# Side-chain replacements in a nanobody against a uracil-DNA glycosylase-like protein

The target was a uracil-DNA glycosylase-like domain-containing protein, possibly a single domain of it.

Target sequence: MQVFERFVFHNGNLYPGAIKPDSIDLKNKKMLLHERDGFNMNRIRKIAKLHPNSIWDPENADYGSLVDSVMLGFTHVTIDGWIELSKLKIAHALCKNAITKFSLNKSIESIIKRLELLKNEIQRPVLIIGFNPGDIQKFFDKIDLKLGKKYDWYIAPSVSNEKLSHNNINILGWCKSQQESLER

Starting nanobody, numbered sequentially: EVQLLESGGGEVQPGGSLRLSCAASGFTFSSAIMSWYRQAPGKQREWVSTIDWEGEEIYAESVKGRFTISRDNAKNTLYLQMSSLRAEDTAVYYCAKYAFEDDGDIARLYVYWGQGTLVTVKP

Backbone model:
């Protein structure tokens, strides 16, 4: 299980810490980057050149944003799991490492039903973003094992030190929480 | 060499219709994922519609129900039938071909653009 740094990209910098994208401190770091910069293509192109293998999460993770992000240089781009199935299927054909995203601000049961519908239609990586403490554990307690094994998981908890007790799923990455006092 | 040539743009009254065409050459058209994009003055380019090699069509919400993308593989031509046109549809419309550049273990997505055709919907 790999650990990912997690930042918001805003006004050309990474937060917390107002870190410049070309900072030596980011070299060789695995990162989840949440785009909250108004989708400025010039700044996105610059950060994609520096960190092309980071997980890139556009604010509006729709078909158009995914394609634009891939064209600007990112190899791992999120796509909203709730968009129209036809858009998901074409997005996954255009992005080799498309990552279907769900936030646990939606009901766990509805996300599981959606994942049942999507099995065999999307690539295996799924990003689950926690909303309340403990939601990640509740989600994986509820998903049946056969379905959980159809996917490979990136997990972004809502708080630091959140833990997951589950041995039968493939976790690709644990993305650190966005706490205000995160270490650089 | 990939070449994309748009035509069919022009001025139209609100509620009117236009059909855009894109003549394509330099690649296997029938296996390509093809798109229309548009760029209004002072705005970033935006995606309009995409059609894949099996004919599956997807649309931006702003044009769904009014625009129809289609392809004629025998003529190597992509089409956009626009209906119920509105002032906000005024833009330069671009034909786009998606391509993967295979340089080892990383496939990069590139887009080939035509030069565009202007659509003006009168106020």
């Amino acid at each position: 299980m790999q650990v990912f740094e997690r930042f918001v990209f805003h006004n050309g910098n990474l937060y917390p810490g107002a870190i410049k994208p070309d900072s030596i401190d980011l070299k060789n770091k695995k990162m989840l980057l949440h785009e909250r910069d108004g989708f400025n293509m010039n700044r996105i192109r610059k950060i994609a050149k520096l960190h092309p293998n980071s997980i890139w999460d556009p604010e509006n993770a729709d078909y158009g944003s995914l394609v634009d992000s891939v064209m600007l240089g990112f190899t791992h781009v999120t796509i909203d799991g709730w968009i129209e199935l036809s858009k998901l299927k074409i997005a996954h054909a255009l992005c080799k490492n498309a990552i279907t995203k769900f936030s646990l601000n939606k009901s766990i049961e509805s996300i599981i039903k959606r994942l049942e519908l999507l099995k065999n239609e999307i690539q295996r990586p799924v990003l689950i973003i926690g909303f309340n403490p403990g939601d990640i554990q509740k989600f994986f307690d509820k998903i049946d094992l056969k379905l959980g094994k159809k996917y490979d998981w990136y997990i972004a908890p809502s708080v630091s030190n959140e833990k997951l007790s589950h041995n039968n799923i493939n976790i690709l990455g644990w993305c650190k929480s966005q706490q205000e006092s995160l270490e650089r | 060499e990939v070449q994309l040539l748009e035509s069919g743009g022009g001025e139209v009254q609100p509620g009117g219709s236009l059909r855009l065409s894109c003549a394509a050459s330099g690649f296997t058209f029938s296996s390509a994922i093809m798109s229309w994009y548009r760029q209004a003055p002072g705005k970033q380019r935006e995606w309009v519609s995409t059609i894949d090699w099996e004919g599956e069509e997807i649309y931006a919400e702003s044009v769904k129900g009014r625009f129809t993308i289609s392809r004629d593989n025998a003529k190597n031509t992509l089409y956009l039938q626009m209906s119920s046109l509105r002032a906000e549809d005024t833009a330069v419309y671009y034909c786009a071909k998606y391509a993967f550049e295979d340089d080892g273990d990383i496939a990069r997505l590139y887009v080939y653009w035509g030069q565009g055709t202007l659509v003006t919907v009168k106020p």

All structures and binding effects described here came from computation, with nothing measured.

## CDR2 and CDR3 against the target's helices

The first variant changed binder isoleucine 58 to leucine in CDR2, where Ile58 lay against target Tyr63, Ser86, Lys87 and Ile90. Predicted binding versus the parent sequence, meaning the best design so far, was far weaker. No reliable complex emerged, which suggested that side-chain shape mattered, since leucine differs only in where it branches.

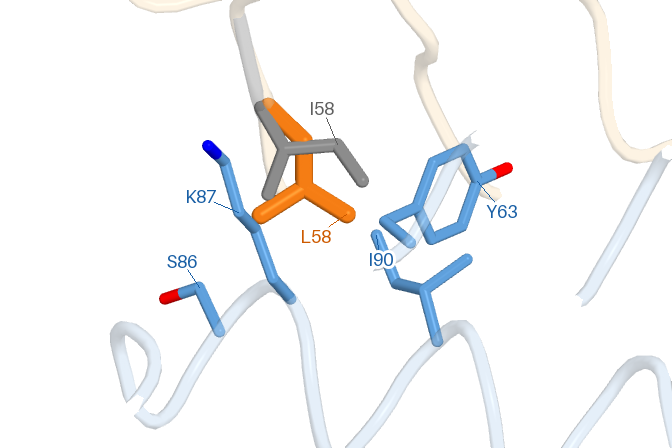
Isoleucine 58 to leucine, overlaid on the parent pose, with the old side chain gray, the new one orange, and target Tyr63, Ser86, Lys87 and Ile90 blue. These views use one predicted model apiece and draw its polar contacts as dashes; the text counts only contacts that most of the models share.

In CDR3, tyrosine 98 to arginine was paired with isoleucine 106 to threonine. Tyr98 hydrogen-bonded to target Tyr63 and touched Val67 and Leu94, while Ile106 only grazed Thr75. This variant showed greatly reduced predicted binding and could not be placed with confidence. A charge among hydrophobic residues was a plausible cause, although neither replacement was tested alone.

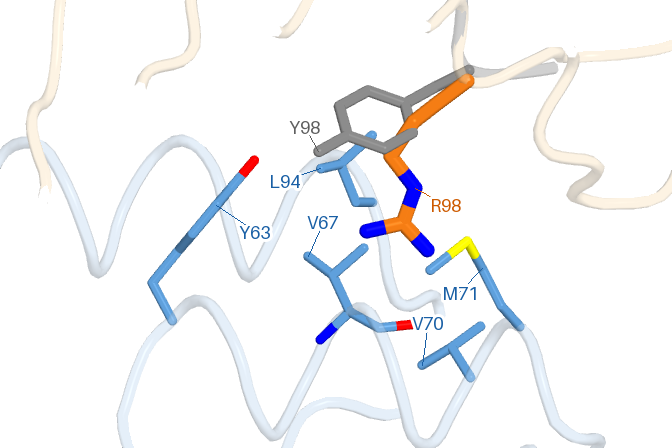
Tyrosine 98 to arginine, overlaid on the parent pose near target Tyr63, Val67 and Leu94.

Next came alanine 107 to glutamine in CDR3, where Ala107 rested on target Lys96. Modelled affinity increased, and the replacement was kept. Gln107 hydrogen-bonded to the backbone of target Leu94 and Lys96 and contacted Cys95 and Lys96. Its longer side chain probably let the amide reach backbone groups left free where the helix gave way to a loop.

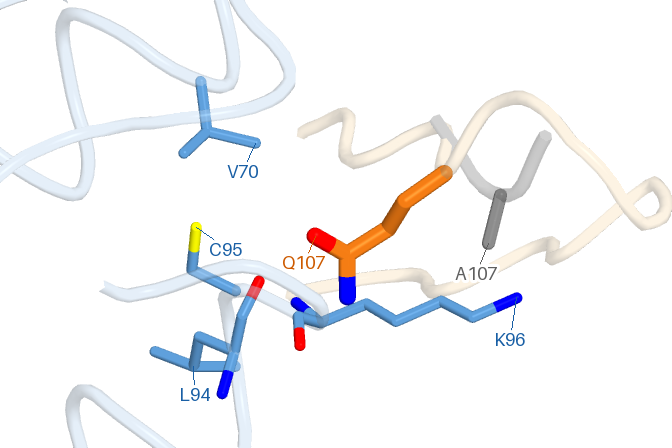
Alanine 107 to glutamine, with target Leu94, Cys95 and Lys96.

Leucine 109 to valine altered a CDR3 residue that touched target Val70, Met71 and Leu94. In the model, this appeared to impair binding severely. No convincing pose remained, perhaps because valine was too short to reach across this hydrophobic patch.

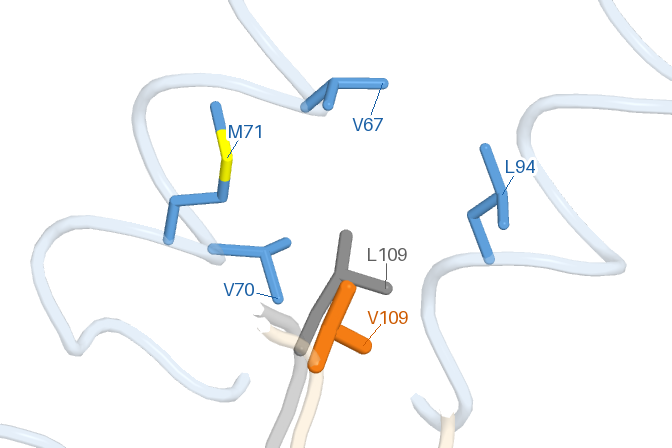
Leucine 109 to valine, overlaid on the parent pose near target Val70, Met71 and Leu94.

## CDR2 around target Ser86 and Ile90

Glutamate 56 to leucine replaced a binder residue that hydrogen-bonded to target Ser86. The leucine form was predicted to perform better than the parent sequence and was carried forward. Leu56 gave up the hydrogen bond but lay against both Ser86 and Ile90, suggesting that covering the nonpolar side of this helix was worth more.

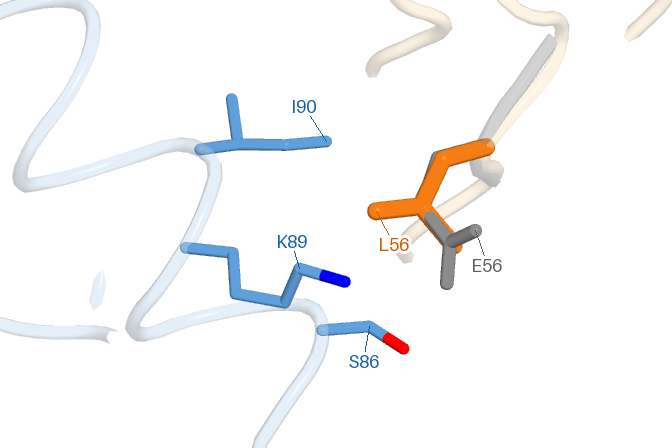
Glutamate 56 to leucine, with target Ser86, Lys89 and Ile90.

Isoleucine 58 to phenylalanine put a ring where the binder met target Tyr63, Ser86, Lys87 and Ile90. With this replacement, affinity was expected to fall sharply. The model found no dependable binding mode, and the ring was probably too bulky for the space.

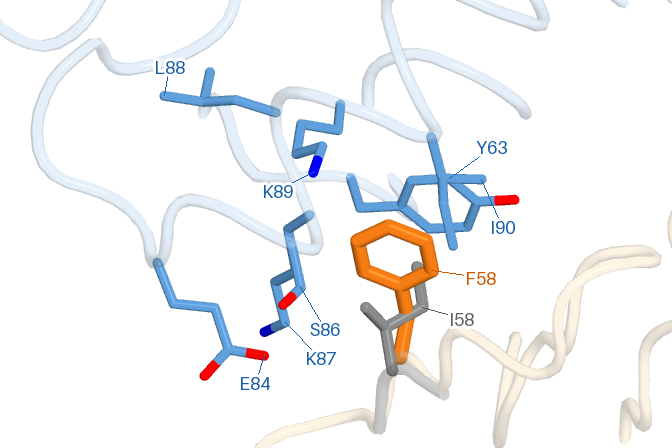
Isoleucine 58 to phenylalanine, overlaid on the parent pose near target Tyr63, Ser86, Lys87 and Ile90.

Threonine 50 to valine came together with aspartate 52 to asparagine. Binder Thr50 hydrogen-bonded to target Tyr63, and Asp52 touched target Ile90. Against the parent sequence, computed binding was far weaker, with no trustworthy pose. Both replacements roughly preserved size, so the lost hydroxyl, the lost charge or both may have been responsible.

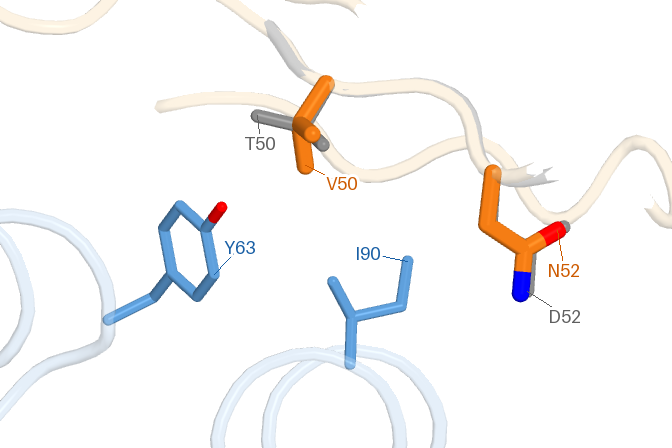
Threonine 50 to valine and aspartate 52 to asparagine, overlaid on the parent pose near target Tyr63 and Ile90.

## Along the target helix from Ser86 to Leu94

In CDR3, alanine 99 to glutamate accompanied phenylalanine 100 to lysine. Ala99 had no lasting contact, whereas Phe100 leaned on target Leu94. The variant showed greatly improved predicted binding and became the parent sequence.

Lys100 still touched Leu94 and added a hydrogen bond to the backbone of target Ala93, while Glu99 found no stable partner on the target. Elsewhere, binder Ile33 gained contact with target Ile90, and binder Glu54 formed a salt bridge with target Lys89. Lysine may have suited the helix end by offering both a nonpolar stem and an amine for an exposed carbonyl, but its contribution could not be separated from that of Glu99.

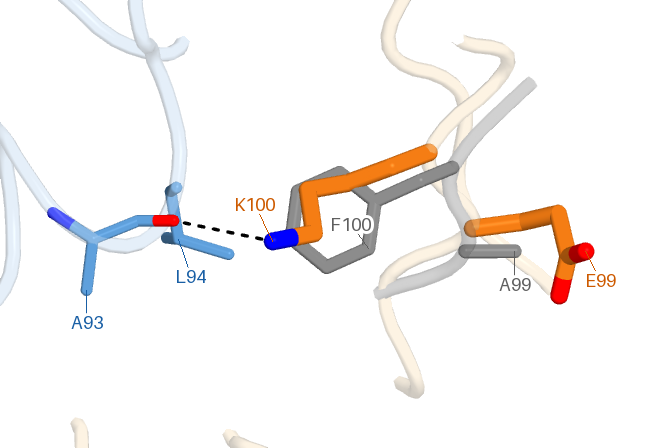
Phenylalanine 100 to lysine and alanine 99 to glutamate, with target Ala93 and Leu94.

Isoleucine 58 to leucine was then tried on this parent, where Ile58 still met target Tyr63, Ser86, Lys87 and Ile90. Modelled affinity decreased steeply. Leu58 kept the same neighbours, but target Lys87 lost its contact with binder Trp47 and its hydrogen bond to the binder's Tyr59 backbone. The Glu54 salt bridge also disappeared. The different branching seemed to disturb the surrounding fit.

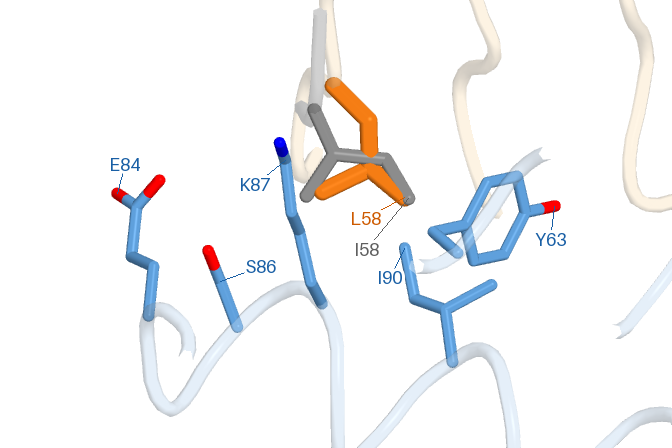
Isoleucine 58 to leucine, with target Tyr63, Glu84, Ser86, Lys87 and Ile90.

Isoleucine 58 to tryptophan placed the largest side chain among those same target residues. As modelled, it appeared to weaken binding drastically. No credible complex formed, probably because the indole could not fit between target Tyr63 and the neighbouring helix.

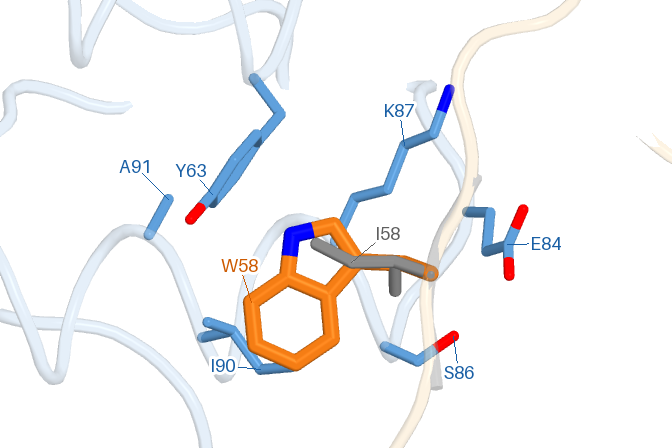
Isoleucine 58 to tryptophan, overlaid on the parent pose near target Tyr63, Lys87 and Ile90.

Isoleucine 33 to alanine in CDR1 was combined with leucine 56 to lysine in CDR2. Ile33 touched target Ile90 and Leu94, and Leu56 touched Ser86 and Ile90. This form was predicted to perform far worse than the parent sequence, and its placement was uncertain. Either replacement could have stripped hydrophobic cover from Ile90.

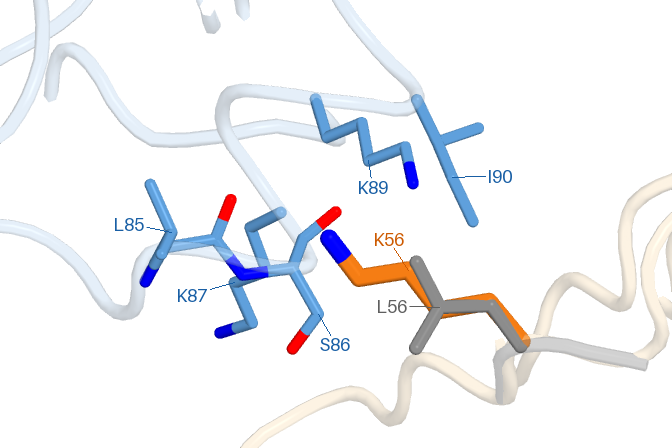
Leucine 56 to lysine, overlaid on the parent pose near target Ser86, Lys89 and Ile90.

Tryptophan 53 to aspartate changed a CDR2 residue that only brushed target Ala93. Affinity was expected to stay about the same, and the parent sequence was retained. Asp53 made no persistent contact, and binder Ile33 lost touch with target Ile90. Position 53 was probably too peripheral to matter much.

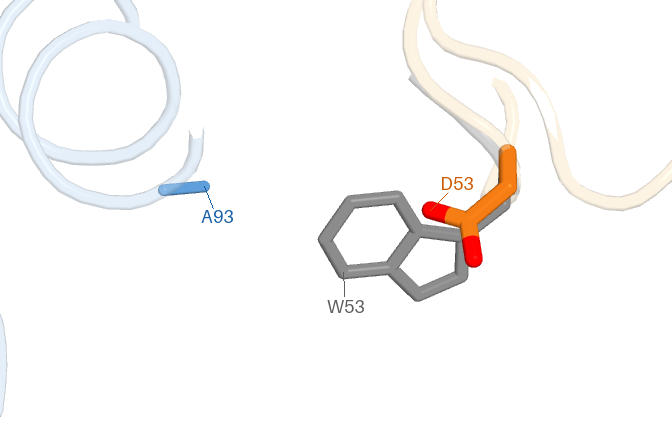
Tryptophan 53 to aspartate, with target Ala93.

## Target Tyr63 and the Lys96 loop

Tyrosine 98 to valine was paired with isoleucine 106 to phenylalanine. Binder Tyr98 hydrogen-bonded to target Tyr63 and lay on Val67 and Leu94, while Ile106 skimmed Thr75. Predicted binding was weaker than for the parent sequence.

Val98 reached only Leu94, and Phe106 contacted target Asn53 and Thr75. The binder's Thr50 hydrogen bond to Tyr63 and its Glu54 salt bridge were lost, and its Leu109 traded target Met71 for Val67. Weaker engagement of Tyr63 plausibly outweighed anything Phe106 added, though the effects were not isolated.

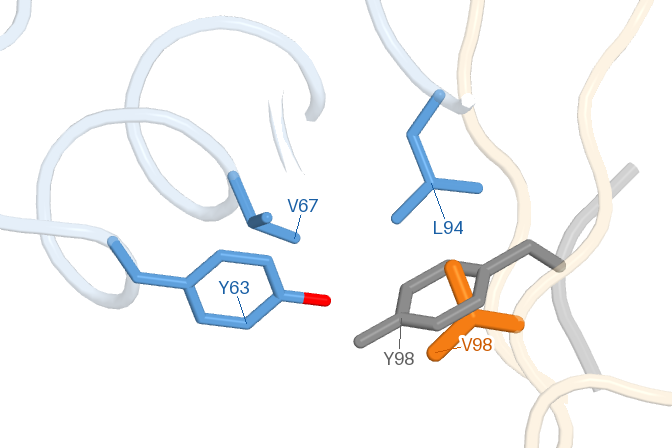
Tyrosine 98 to valine, with target Tyr63, Val67 and Leu94.

Isoleucine 58 to tyrosine again altered the CDR2 contact with target Tyr63, Ser86, Lys87 and Ile90. The variant showed much reduced computed binding and no well-defined pose. As with the other aromatic residues here, crowding was the likely reason.

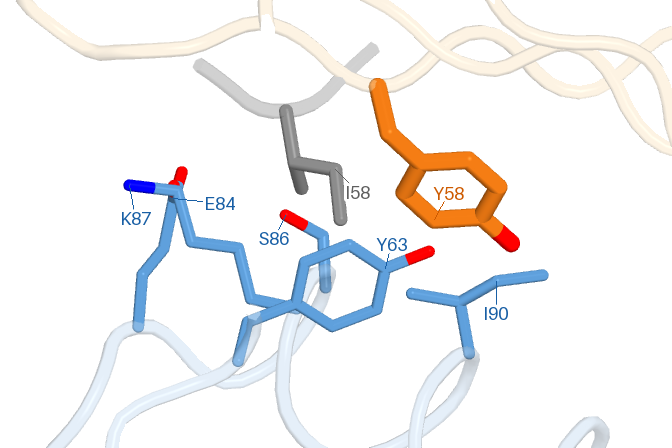
Isoleucine 58 to tyrosine, overlaid on the parent pose near target Tyr63, Ser86, Lys87 and Ile90.

Aspartate 105 to tryptophan came with glutamine 107 to aspartate in CDR3. Asp105 lightly touched target Lys96 and Asn97, while Gln107 hydrogen-bonded to the backbone of Leu94 and Lys96. Predicted affinity decreased relative to the parent sequence.

Trp105 found no consistent contact, and Asp107 touched Lys96 without the hydrogen bonds. The Glu54 salt bridge and a hydrogen bond between the binder's Gly104 backbone and Lys96 also vanished. Aspartate is shorter than glutamine and cannot donate to a carbonyl, which may explain part of the pair's effect.

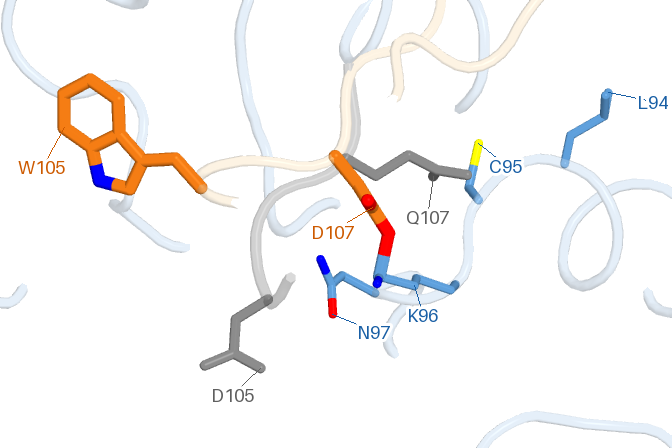
Glutamine 107 to aspartate and aspartate 105 to tryptophan, with target Leu94, Cys95, Lys96 and Asn97.

## The whole interface

The best design carried glutamate 56 to leucine, alanine 99 to glutamate, phenylalanine 100 to lysine and alanine 107 to glutamine. It was predicted to bind far better than the start, with a confidently modelled interface.

Final sequence: EVQLLESGGGEVQPGGSLRLSCAASGFTFSSAIMSWYRQAPGKQREWVSTIDWEGLEIYAESVKGRFTISRDNAKNTLYLQMSSLRAEDTAVYYCAKYEKEDDGDIQRLYVYWGQGTLVTVKP

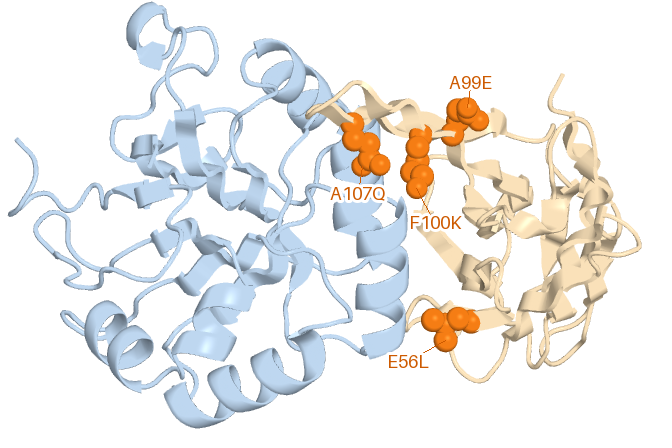
The final complex, with the target pale blue, the binder pale orange and side chains that differ from the start as orange spheres.

The predictions favored a binder that covered the target's helices with well-fitted nonpolar side chains: isoleucine at 58, leucine at 56 and 109, and probably isoleucine at 33. They also favored hydrogen-bond donors for the target backbone from Ala93 to Lys96, namely Gln107 and Lys100, the latter tested only alongside Glu99. Binder Thr50 and Tyr98 supplied hydroxyls for target Tyr63, though their importance was inferred from paired replacements. Around this core, binder Trp47 lay on Tyr63, while Glu54, Glu61 and Asp102 paired with target lysines.

The predictions disfavored leucine or aromatic rings at 58 and the shorter valine at 109. Less conclusively, they argued against removing the hydrogen bonds to Tyr63, thinning the hydrophobic cover on Ile90 or placing aspartate at 107.